Biochemist: The target is an archaeal nucleotide-binding protein related to universal stress protein UspA, possibly just one domain of it. Its sequence is MHLLLCLGPGEPAVDAFDSAVERATEADDDVTVAVFGDSEDRERLTAHARDRLEGVDVPAELRELESDPASRLVELAEEEGVDRIVLSGGERSPLGKIQLSRVAEFVLLNATTTVTLIR

The starting nanobody is QVQLVESGGGLVQAGGSLRLSCAASGSGLRVVEMGWYRQAPGKQRELVAVITSGGSTEYADSVEGRSTISSDNAKNTVYLQLSSLKPEDTAVYYCNAFLEELDDSRVAYVYWGQGTQVTVSS

What is the site like?

Structural biologist: It combines a hydrophobic patch, including target I98, L108 and L117, with basic residues R23, R84, R92, K97 and R119. The binder's CDR3 pairs backbones with the strand carrying target V115 and L117. Numbering is sequential along each chain, without an antibody scheme. All structures and outcomes here are computed, not measured.

Biochemist: The first step makes binder substitutions T52K and V110Y. T52 rests against target G96 and K97, while V110 meets target L108, V115 and L117.

Structural biologist: Predicted affinity is far lower, and no reliable pose emerges. Lysine may repel target K97, or tyrosine may crowd the patch.

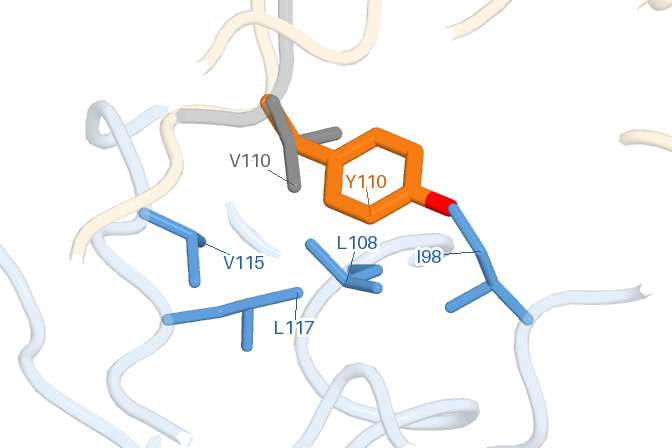
V110Y beside target I98, L108, V115 and L117, with the old side chain gray, the new orange and target residues blue. Throughout, dashed lines are the polar contacts of just the one model drawn; the text counts only contacts that most of the models share.

Biochemist: Next come R106W, V107R and V110I. R106 hydrogen-bonds to target S19 and lies along R119, V107 touches target R23, and V110 sits on the hydrophobic patch.

Structural biologist: The calculation strongly disfavors them and cannot place the binder confidently. Arginine beside target R23 could be repulsive, though any of the three might be responsible.

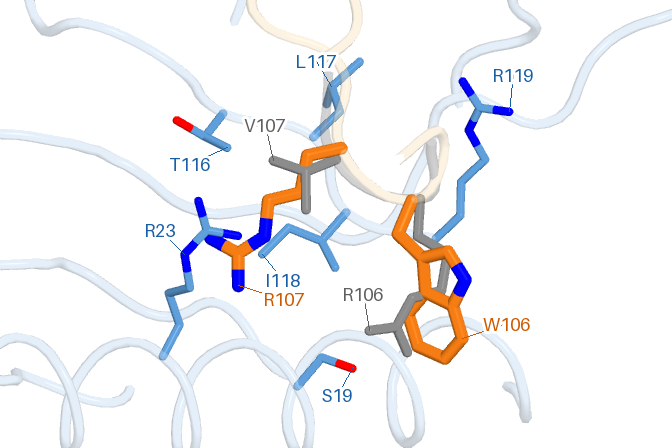
R106W and V107R near target S19, R23 and R119.

Biochemist: What about E58D with F98E? E58 forms a salt bridge with target K97, and F98 covers target I98, L100, L108 and L117.

Structural biologist: The modelled interaction gets much weaker. D58 loses the bridge, and E98 leaves the patch to pair with target R92 and R119. Those new salt bridges apparently cannot repay the losses.

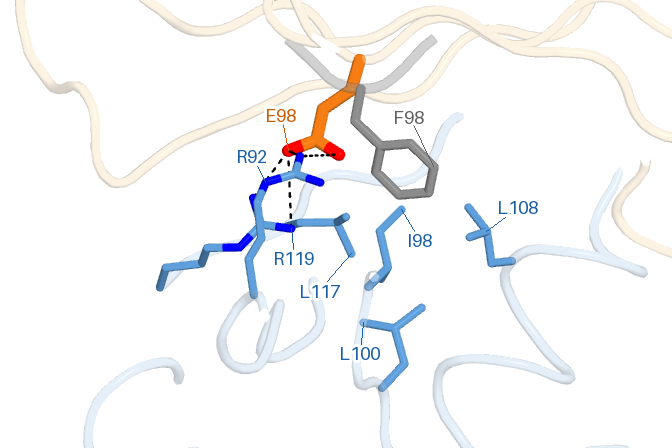
F98E among target R92, I98, L100, L108, L117 and R119.

Biochemist: Then E33P, E100N and R106F? E33 hydrogen-bonds to target I98's backbone, E100 bridges target R92 and R119, and R106 reaches target S19.

Structural biologist: This scores far below the baseline, with no dependable pose. All three remove groups that made polar contacts, so the cost may be shared.

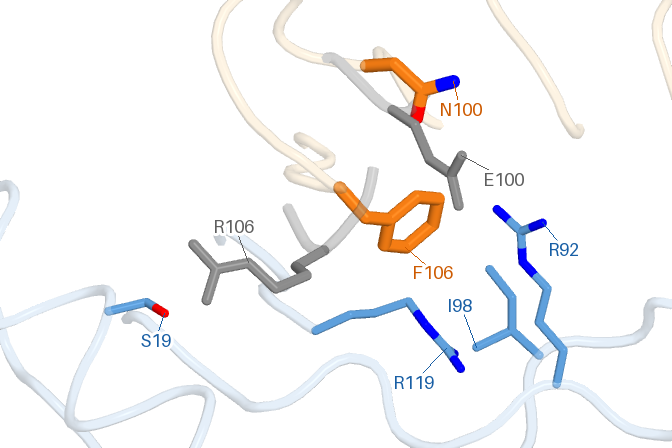
R106F and E100N with target S19, R92, I98 and R119.

Biochemist: Now V32D and F98A. V32 touches target R92 and I98, and F98 spans the hydrophobic patch.

Structural biologist: They are predicted to diminish binding greatly. D32 pairs with target R92 and R119, but A98 makes no lasting contact. Again, charge pairs seem a poor exchange for hydrophobic cover.

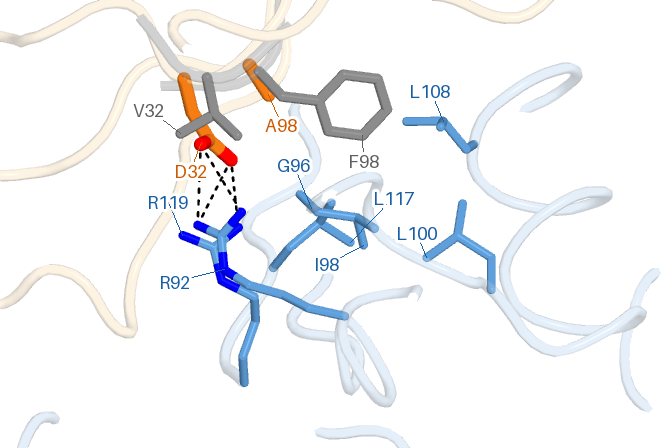
V32D and F98A near target R92, I98, L117 and R119.

Biochemist: And S53N with S105P? S53 has no consistent contact, while S105's backbone hydrogen-bonds to target R119.

Structural biologist: Predicted affinity is higher, making this the new baseline. N53 only grazes target R92, and P105 keeps the backbone bond. The contacts explain little, though proline may stiffen CDR3 in a useful shape.

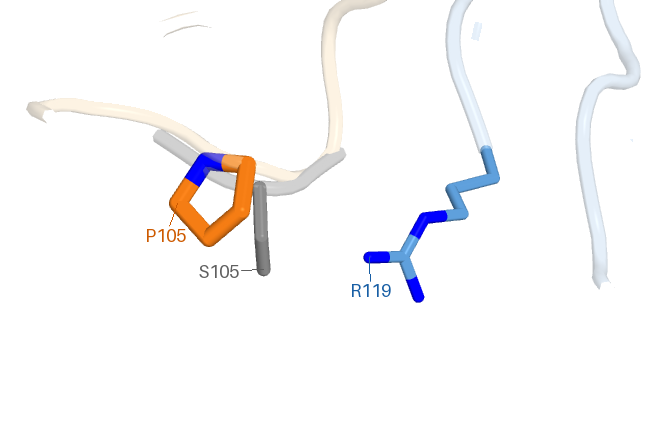
S105P beside target R119.

Biochemist: Take S56K, E101T and R106K. S56 hydrogen-bonds to target L95's backbone, E101 pairs with target R23, and R106 bonds to target S19.

Structural biologist: The trio scores below the baseline. All three of those interactions disappear, which probably accounts for it, although K106 retains its backbone bond and packing with target R119.

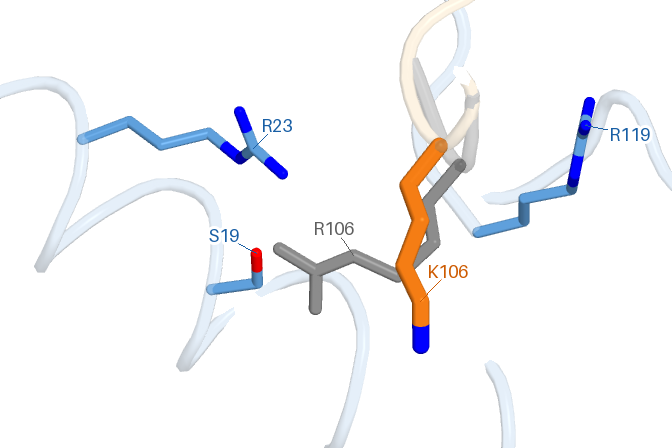
R106K with target S19, R23 and R119.

Biochemist: How about T52Q, R106Q and V107E? T52 adjoins target G96 and K97, R106 contacts target S19 and R119, and V107 leans on target R23.

Structural biologist: They are heavily disfavored by the calculation, and the binder's placement is uncertain. Glutamate near target R23 looks sensible, but its effect cannot be separated from those of the glutamines.

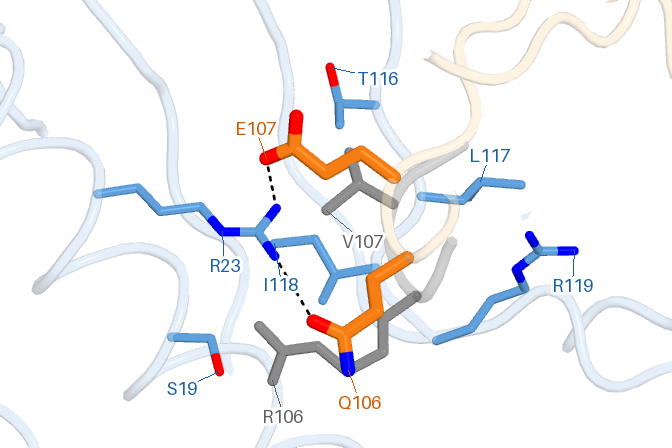
R106Q and V107E near target S19, R23 and R119.

Biochemist: Next, V32T and V50P. V32 lies against target R92 and I98, and V50 against target K97.

Structural biologist: The modelled interaction gets weaker. T32 merely brushes target R92, P50 scarcely reaches target K97, and binder E33 loses target I98. Proline may distort the binder's strand, or threonine may be too polar here.

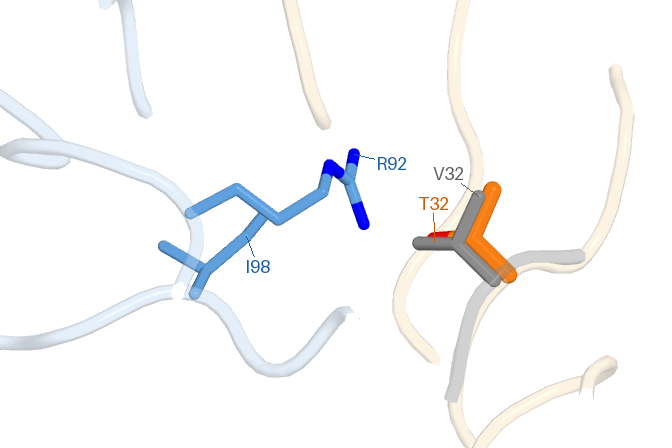
V32T beside target R92 and I98.

Biochemist: What do T52I and E58K do? Both original residues touch target K97, E58 through a salt bridge.

Structural biologist: Predicted affinity is lower. I52 keeps threonine's contacts, but K58 disengages, and binder E33 pairs with target K97 while losing its packing against target I98. The charge reversal is the likelier cause.

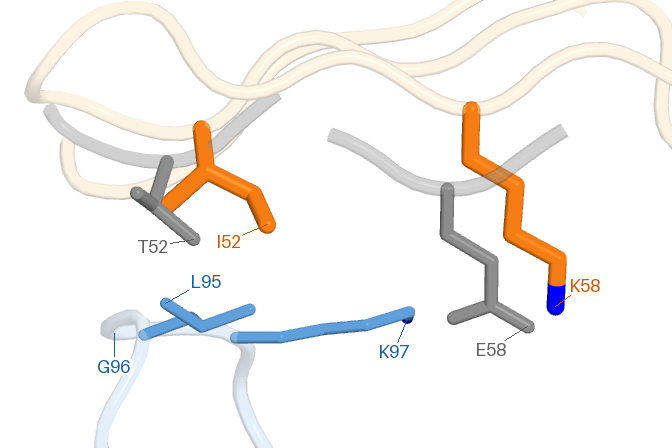
T52I and E58K with target L95, G96 and K97.

Biochemist: Then P105F and R106Y? Both positions make backbone bonds to target R119, and R106 also reaches target S19.

Structural biologist: The pair scores well below the baseline. The backbone bonds survive, but Y106 loses target S19 and the packing along R119. Those losses may matter, as may giving up proline's rigidity.

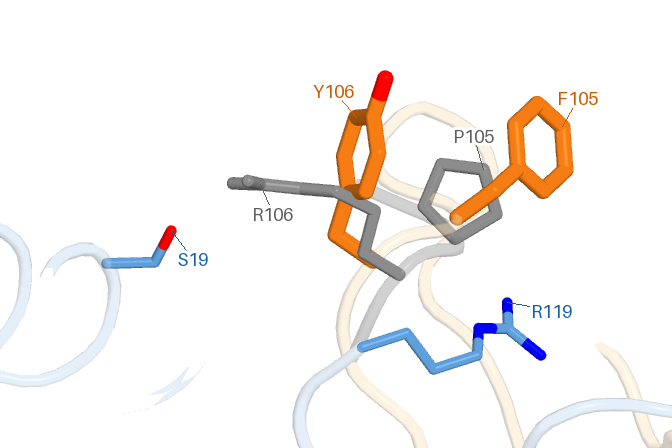
R106Y and P105F beside target S19 and R119.

Biochemist: Consider E33L and R106I, replacing side chains that hydrogen-bond to target I98's backbone and target S19, respectively.

Structural biologist: They are predicted to diminish binding sharply, and no trustworthy pose appears. Neither new side chain can hydrogen-bond, which is a plausible explanation.

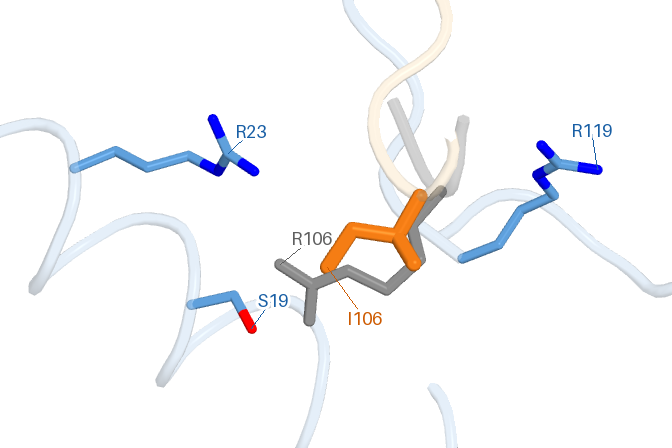
R106I near target S19, R23 and R119.

Biochemist: Now F98Y and A108I. In this baseline F98 touches target I98, L100 and L117, and A108 pairs backbones with target L117.

Structural biologist: The calculation favors this step, so both substitutions carry forward. Y98 keeps target I98 and L117, while I108 preserves the pairing and reaches target G90. Binder V32's backbone and N53 gain hydrogen bonds to target R92, though E100 loses its bridge there. Isoleucine suits strands and may fill spare room, but neither substitution is isolated.

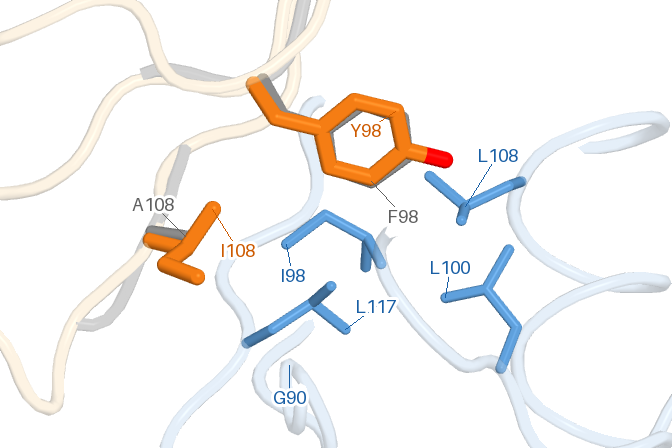
F98Y and A108I among target G90, I98, L100, L108 and L117.

Biochemist: What about E33Q, L99F and Y109H? E33 bonds to target I98's backbone, L99 has no stable contact, and Y109 bonds to target R23 while touching R84 and T116.

Structural biologist: The modelled interaction gets stronger, and the baseline takes all three. Q33 keeps the backbone bond, suggesting that it needs no charge, and F99 makes no persistent contact. H109 hydrogen-bonds to target R84 and T116, perhaps fitting better there. Binder E100 regains target R92 as V32 and N53 lose their bonds to it, and I108 now touches target I98.

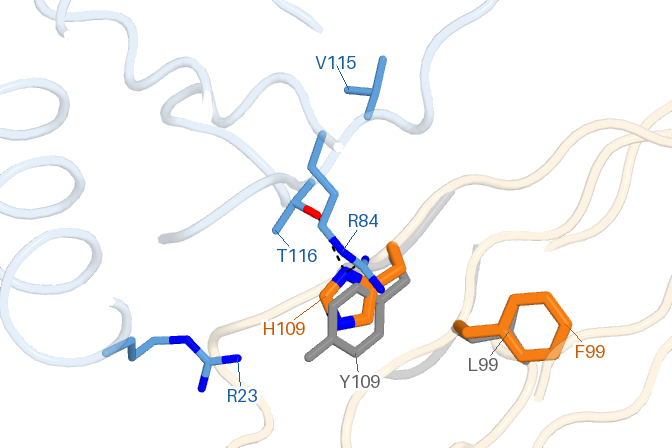
Y109H and L99F with target R23, R84, V115 and T116.

Biochemist: And D104E with I108V? D104 pairs with target R23, and I108 contacts target I98 and L117.

Structural biologist: Predicted affinity is essentially unchanged, so the baseline stays. E104 keeps the salt bridge, and V108 keeps the backbone bond but loses target I98. New contacts from binder Q44 and R45 to target L108, L109 and N110 may offset the losses.

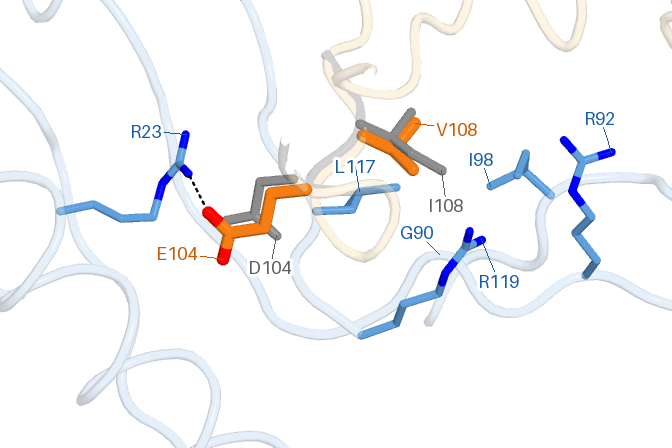
I108V and D104E near target R23, I98 and L117.

Biochemist: Then V107N, I108N and H109Y? V107 touches target R23 and I118, I108 touches target I98, and H109 bonds to target R84 and T116.

Structural biologist: This scores far below the baseline. The asparagines lose target I118 and I98, though N108 gains a bond to target R119. Y109 lacks histidine's hydrogen bonds, and binder R106 loses target S19. Thinner hydrophobic packing and lost bonds probably both contribute.

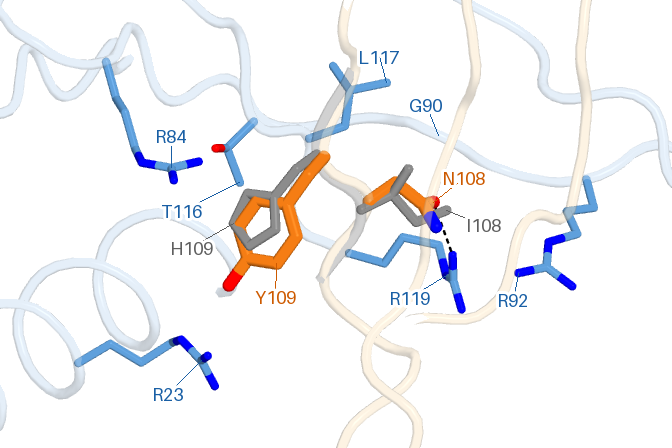
I108N and H109Y near target R84, T116, L117 and R119.

Biochemist: Which design comes out best?

Structural biologist: The one carrying E33Q, S53N, F98Y, L99F, S105P, A108I and Y109H. Its predicted affinity is far higher than the starting design's, and its modelled interface is confident. Its sequence is QVQLVESGGGLVQAGGSLRLSCAASGSGLRVVQMGWYRQAPGKQRELVAVITNGGSTEYADSVEGRSTISSDNAKNTVYLQLSSLKPEDTAVYYCNAYFEELDDPRVIHVYWGQGTQVTVSS

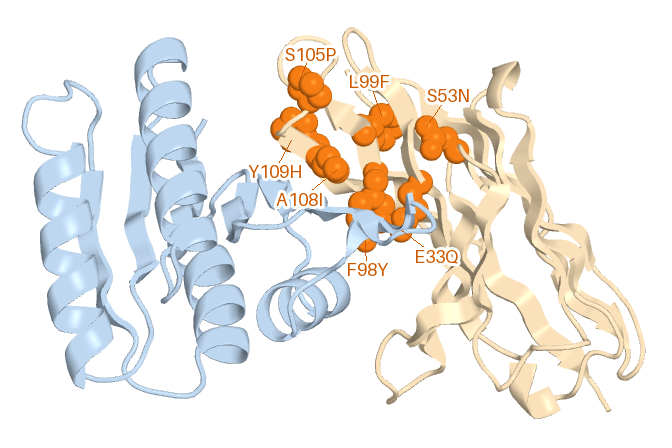
The whole final complex, with the target pale blue, the binder pale orange and side chains differing from the start as orange spheres.

Biochemist: So what does this target want?

Structural biologist: Substitutions always came in groups, so preferences at single positions are inferences. The predictions favor a CDR3 that pairs backbones with target V115, L117 and R119. Around the hydrophobic patch they favor an aromatic at binder position 98, isoleucine or valine at 108, and retaining V110 and W112, with V107 against target R23 and I118.

On the binder's polar side, they favor acids at 58 for target K97, at 100 for target R92, and at 101 and 104 for target R23. They also favor hydrogen-bonding side chains at binder 33 and 56, proline at 105, arginine at 106 and histidine at 109.

They disfavor trading hydrophobic contacts for salt bridges, placing positive charge beside target K97 or R23, and replacing binder R106, since every design that does so scores below its baseline.